The binder covered a surface formed mostly by loops on a metal-binding protein from Spongiibacter. Cysteine-containing segments lay beside a methionine-rich patch, with polar and charged residues around them.

Target sequence: MTRLPRFLVALLCLWAANTSLAETTSMTVYKSPTCGCCTAWAEHINRAGVATELHNRQDMHTIKTQLGIPNELQSCHTGTIDGYVFEGHVPAATIERFLAAPPEGAYGLSVPGMPIGSPGMEMGERLDPYAVILLSKDGQHRVYERITELQP

Starting minibinder, 83 residues: QKVSERELKRFSRKLFRALKKSEEEAYKVLNKFAKKVDPKFAMYMVSGFDNYGNLALGTGNYEKYEKEYYKQMKKILKYYNEQ

Predicted starting complex, target first:
């Protein structure tokens, strides 16, 4: 039997390494059945390359309480991915940056309420500037980022 | 077709008073008002109620979340009145 050339063995090894399947993680989105801006936010997340699984729930306040989201920091919908919480209309780019380097003790981000111009709340070119709030296990929730421009 | 701030405030009070009775009564009030307005504004009215209505139910603080709902809807109404 002739030996396989080193080039063919190297190509097969590279091909096998490159075919390792990474499990694709999707964002779970909890929302009331009637929430249209929640769906629009999920579409913004999808455009940034993150798959979403929408779960219609009747018990939204219970879910938010169990996830440790303070009442004053709540919004219409709640996203979860990689064990982190993303409450409300958080920009996809902000989520990506957070996930790449989560601050110590953080469990997520929140955009409280429904700021005009936030993702899923677009109204032409109008933007009411808003803050993205860091959710911290020590209970000292603080500004993570201030948003002053429309987010793609 | 246009909604005044006075109309919106009265609607918000009626909505949260109805919610205090039952979710079914609240959605009757909400759906009736939503038929009178621009469909995109109606979408925000419903989505806002899903947030602040759930907070009212979960905390029992209906007066607080009626005011928060009205405050948010008033900001959105100003956009539509400026069109």

The binder's third helix lay against the target's Ser32–Cys37 and Asn71–Cys76 segments and reached Met121, while its fourth helix met target Met114, Ile116, Met123 and Arg126. All structures and binding effects described here were computed, and would need to be confirmed by experiment. Each variant was made by mutating the baseline, the best binder design up to that point, and was compared with it.

## Variant 1: Y65N

Binder Tyr65, in helix 4, only grazed target Asn71. Y65N yielded a far looser predicted binder and was discarded. The variant could not be placed on the target with confidence, and so slight an original contact did not explain the loss.

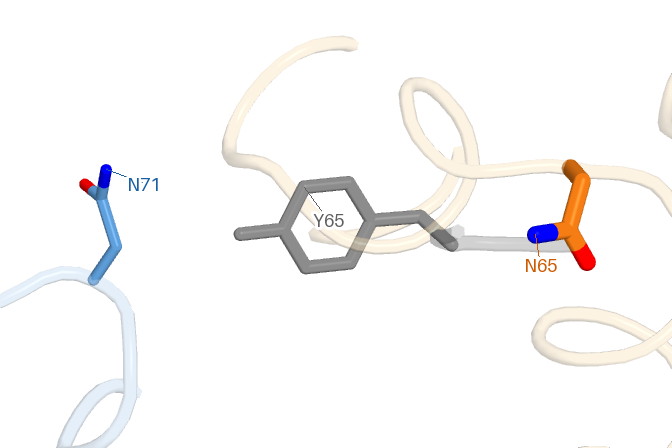
Y65N laid onto the earlier design's pose near target Asn71, with the old side chain gray, the new one orange and the target blue. These views use one predicted model apiece and draw its polar contacts as dashes; the text follows the consensus of the predictions, so the two can differ.

## Variant 2: T59V and Y79W

Binder Thr59, in helix 3, brushed target His61 and Asn71, while Tyr79, in helix 4, rested on target Met123 and Arg126. Predicted affinity with T59V and Y79W was severely compromised, and neither was kept. Val59 packed against Asn71, but Trp79 retained only Met123, and binder Asp50 exchanged its hydrogen bond to target Thr34 for one to Ser32. Neither mutation could be blamed individually.

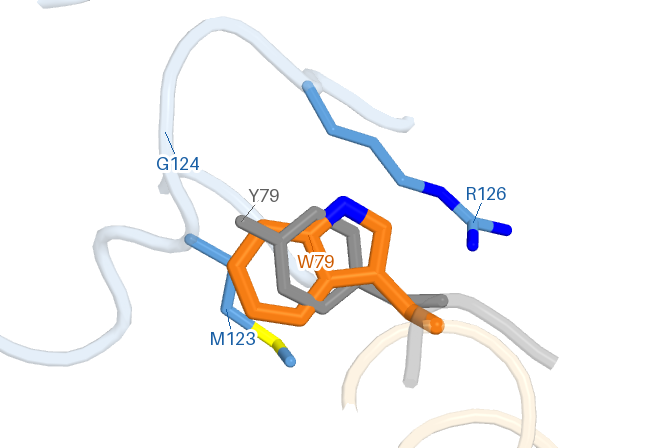
Y79W beside target Met123, Gly124 and Arg126.

## Variant 3: V46I and G48N

In binder helix 3, Val46 lay against target Thr34, and Gly48 scarcely reached target Met114. Together, V46I and G48N were predicted to benefit binding, and both entered the baseline. Ile46 kept the Thr34 contact, while Asn48 and its neighbour Ser47 now met Met114. The larger side chains may have filled the interface better, although their contributions were not separated.

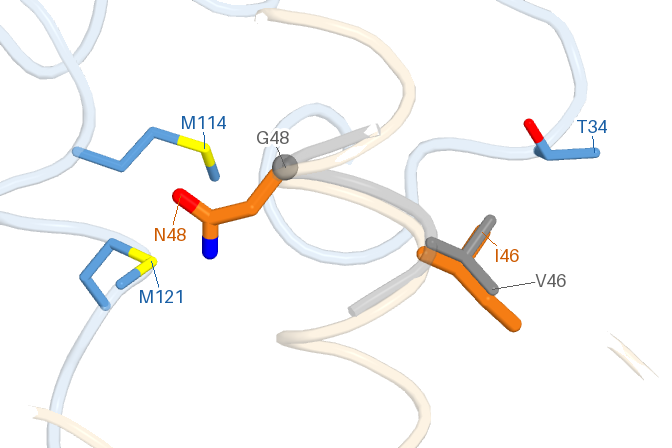
V46I and G48N with target Thr34, Met114 and Met121.

## Variant 4: E82M

Glu82, near the binder's C-terminus, made marginal contact with target Arg126. The E82M mutation left predicted affinity about the same and was not adopted. Met82 found no steady partner, suggesting that this position and its charge mattered little.

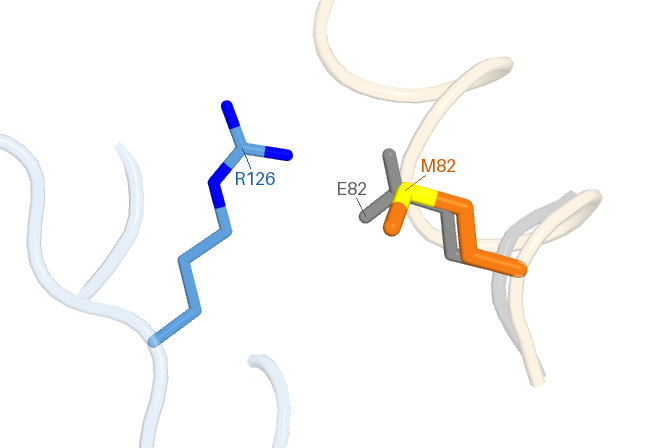
E82M near target Arg126.

## Variant 5: Y44F

Binder Tyr44, in helix 3, sat against target Cys37, Met121 and Met123 and hydrogen-bonded to the Glu122 backbone. Predicted binding after Y44F was better than that of the baseline, and the mutation was retained. Phe44 preserved the packing, while binder Lys40 took over the backbone bond. A ring without a hydroxyl plausibly suited these nonpolar, sulfur-containing neighbours.

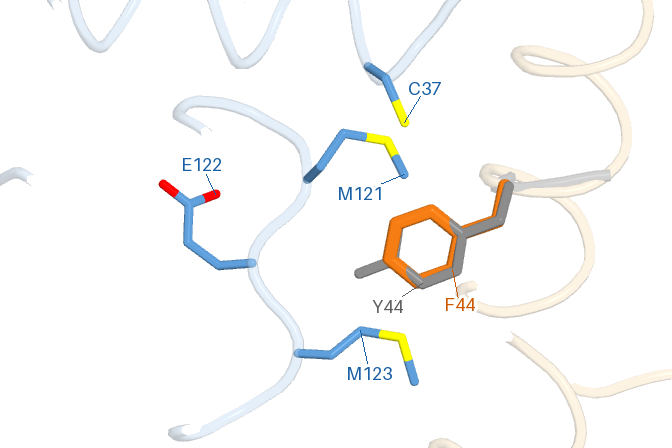
Y44F among target Cys37, Met121, Glu122 and Met123.

## Variant 6: Y80F

Binder Tyr80, in helix 4, leaned on target Met123. Y80F yielded a binder predicted to be roughly equivalent to the baseline, which stood. Phe80 made no persistent target contact, so the original packing was probably dispensable.

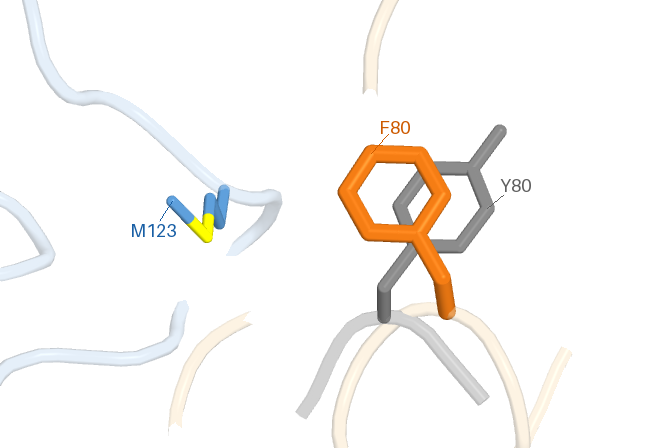
Y80F near target Met123.

## Variant 7: N51H

Binder Asn51, in helix 3, contacted target Ser75 and Cys76. Computed affinity improved with N51H, which was carried forward. His51 kept those contacts, reached target Gln74, Gly113 and Met114, and hydrogen-bonded to the Ser75 backbone. Its polar ring may have helped by bridging two target loops.

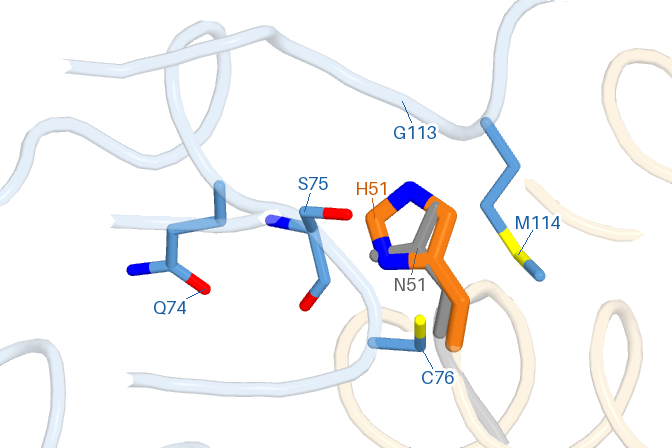
N51H with target Gln74, Ser75, Cys76, Gly113 and Met114.

## Variant 8: Y65V

Binder Tyr65 still lay just within reach of target Asn71. Y65V was predicted to be about neutral for binding and was not kept. Val65 had no stable target contact, while binder Thr59 settled against Asn71. The aromatic ring appeared unnecessary in this baseline.

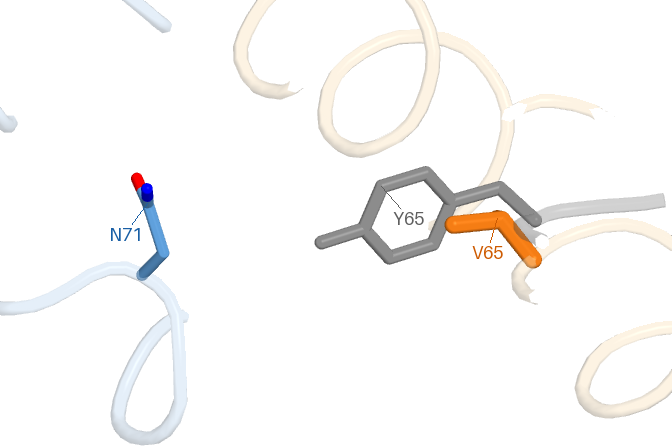
Y65V near target Asn71.

## Variant 9: Q72R

Binder Gln72, in helix 4, hydrogen-bonded to the backbone of target Met114. The Q72R mutation compromised predicted affinity and was rejected. Arg72 instead formed a salt bridge with target Asp128, which apparently did not make up for the lost backbone bond.

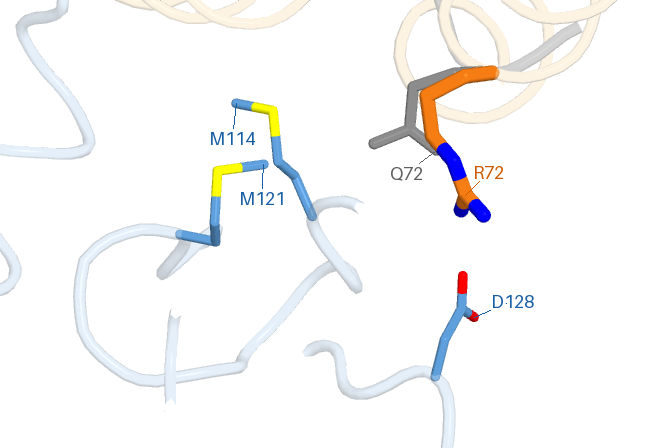
Q72R with target Met114, Met121 and Asp128.

## Variant 10: S47L

Binder Ser47, in helix 3, hydrogen-bonded to the backbone of target Gly36 and Cys37 and nestled against the latter. Modelled binding after S47L was far worse than that of the baseline, so serine stayed. Leu47 touched target Cys35 and Cys37 but lacked the hydrogen bonds. Binder Met43 and Phe44 also lost their contacts with this segment, as though the bulkier side chain held them away.

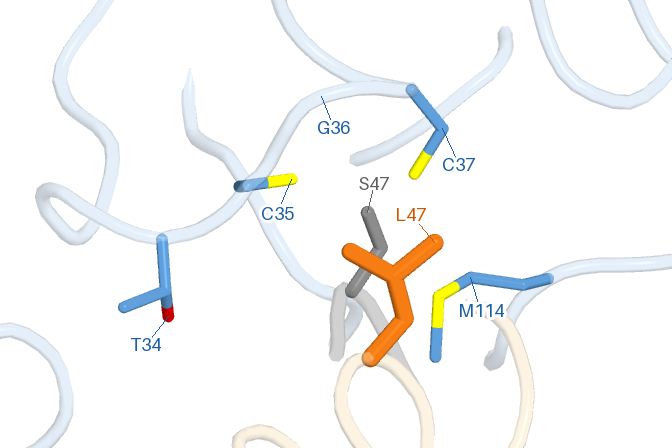
S47L with target Thr34, Cys35, Gly36, Cys37 and Met114.

## Variant 11: Y65Q

Y65Q replaced the binder tyrosine that skimmed target Asn71 with an amide. It yielded a binder of much the same predicted affinity, and the baseline stood. Gln65 held no lasting target contact, and binder Thr59 again met Asn71. With both valine and glutamine tolerated, the result for asparagine on the starting design remained unexplained.

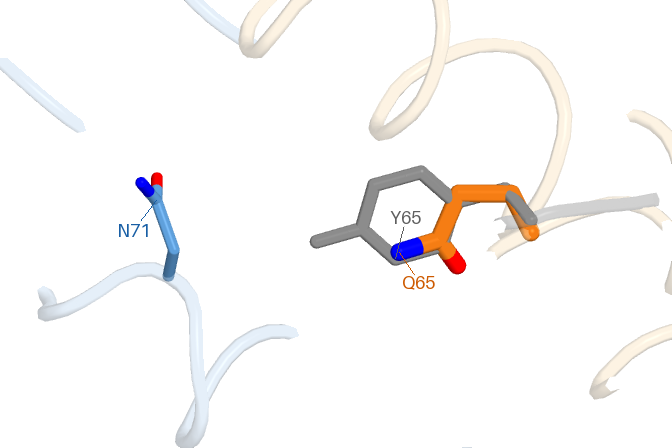
Y65Q near target Asn71.

## Variant 12: S47K and T59G

Binder Ser47 was bonded to the target's Gly36–Cys37 backbone, whereas Thr59 only brushed target His61 and Asn71. Predicted affinity fell sharply with S47K and T59G, and both were dropped. Lys47 contacted target Cys37 and Met114 and bonded to the Gly120 backbone instead, while Gly59 had no steady partner. Binder Met43 lost Gly36 and Phe44 lost Cys37, again suggesting crowding, though T59G may also have contributed.

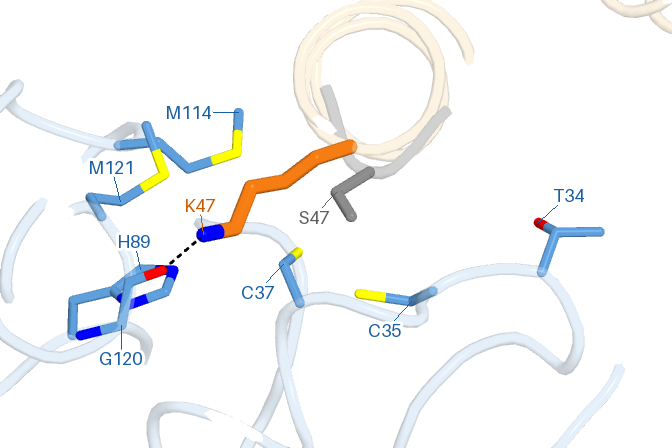
S47K with target Thr34, Cys35, Cys37, His89, Met114, Gly120 and Met121.

## Variant 13: S47Q

S47Q put a longer polar side chain in place of the binder serine that held target Gly36 and Cys37. It was predicted to be highly detrimental to binding and was discarded. Gln47 touched Cys37 without the backbone bonds, and binder Met43 and Phe44 lost contact with that segment. Polarity alone seemed insufficient.

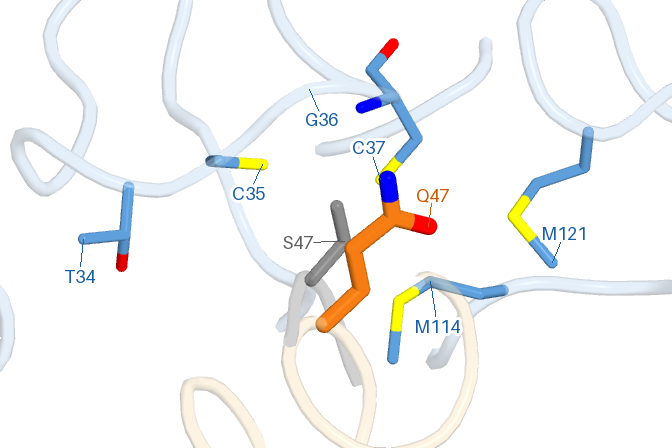
S47Q with target Thr34, Cys35, Gly36, Cys37, Met114 and Met121.

## Variant 14: F44Y and H51G

Binder Phe44 lay against target Cys37, Met121 and Met123, and His51 spanned the target's Gln74–Cys76 and Gly113–Met114 loops. The F44Y and H51G mutations together roughly preserved predicted affinity, and the baseline was unchanged. Tyr44 regained its bond to the target's Glu122 backbone, while Gly51 made only faint contacts. The earlier gains at both positions would have suggested a loss. New packing of binder Asp50 on target Cys76 and binder Tyr52 on Met114 may have compensated.

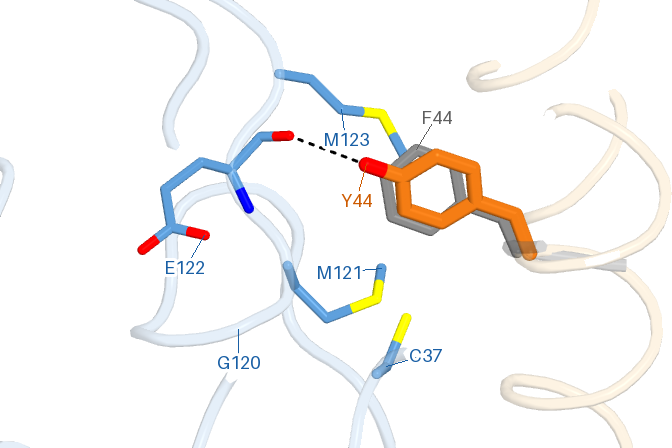
F44Y with target Cys37, Gly120, Met121, Glu122 and Met123.

## Variant 15: S47E

S47E placed an acidic side chain where binder Ser47 met the backbone of target Gly36 and Cys37. Predicted binding was much worse than that of the baseline, and the mutation was rejected. Glu47 retained hydrogen bonds to both residues in the model, yet binder Met43 and Phe44 lost their packing there. Size therefore seemed the common difficulty at this position.

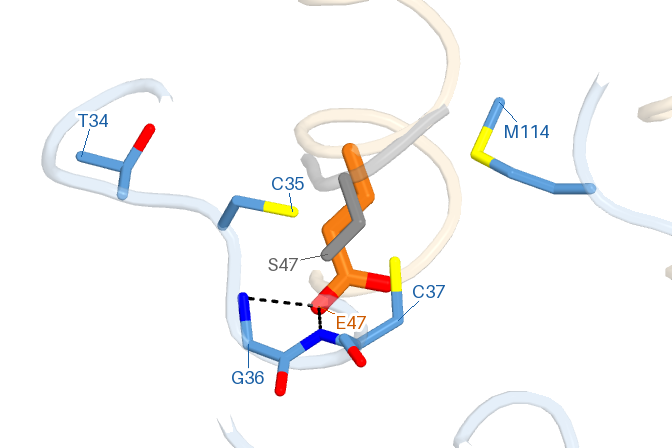
S47E with target Thr34, Cys35, Gly36, Cys37 and Met114.

## Variant 16: Q72I

Q72I replaced the binder glutamine bonded to the backbone of target Met114. It yielded a looser predicted binder and was not retained. Ile72 rested against target Ile116, but its side chain could not form a hydrogen bond. As with arginine, losing the backbone bond was the likely cost.

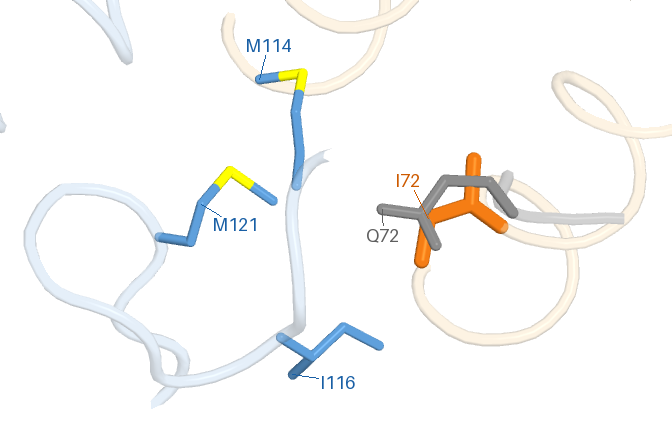
Q72I with target Met114, Ile116 and Met121.

## Variant 17: N54D

Binder Asn54, in helix 3, hydrogen-bonded to target Ser32. Computed affinity was essentially unaltered by N54D, which was not adopted. Asp54 contacted target Met60 and His61 and bonded to the His61 backbone, while binder Asp50 picked up a bond to Ser32, apparently an even exchange.

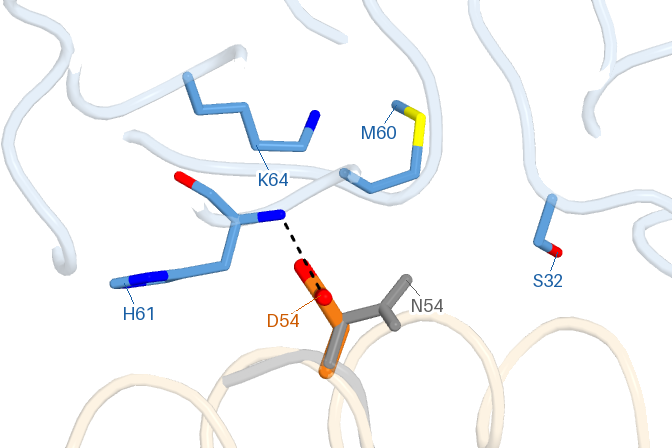
N54D with target Ser32, Met60, His61 and Lys64.

## The resulting design

The best design was variant 7, which carried Y44F, V46I, G48N and N51H. It was predicted to bind far better than the starting design, through a confidently modelled interface.

Final sequence: QKVSERELKRFSRKLFRALKKSEEEAYKVLNKFAKKVDPKFAMFMISNFDHYGNLALGTGNYEKYEKEYYKQMKKILKYYNEQ

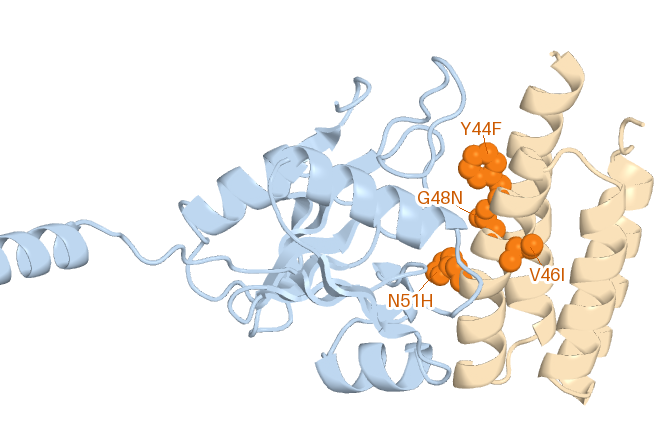
The whole final complex, with the target pale blue, the binder pale orange and the side chains that differ from the start as orange spheres.

The predictions favored a close fit between binder helix 3 and the target's Thr34–Cys37 segment. A small, hydrogen-bonding serine at position 47 appeared central, supported by nonpolar Met43 and by the hydrogen bonds of Asp50. Ile46 and Asn48 were favored as a pair. Phenylalanine at 44 suited the target's methionine patch and histidine at 51 linked its loops, although tyrosine and glycine together served about as well. On helix 4, the predictions favored glutamine at 72 for its bond to the target's Met114 backbone. Nearby, binder Lys75 paired with target Asp128, and binder Ile76 and Tyr79 covered target Met123.

Binder positions 54, 80 and 82 tolerated the mutations tried, and position 65 accepted valine or glutamine. The predictions argued against Y65N, the T59V and Y79W combination, trading the Gln72 backbone bond for a salt bridge or nonpolar packing, and, most consistently, a larger side chain at position 47.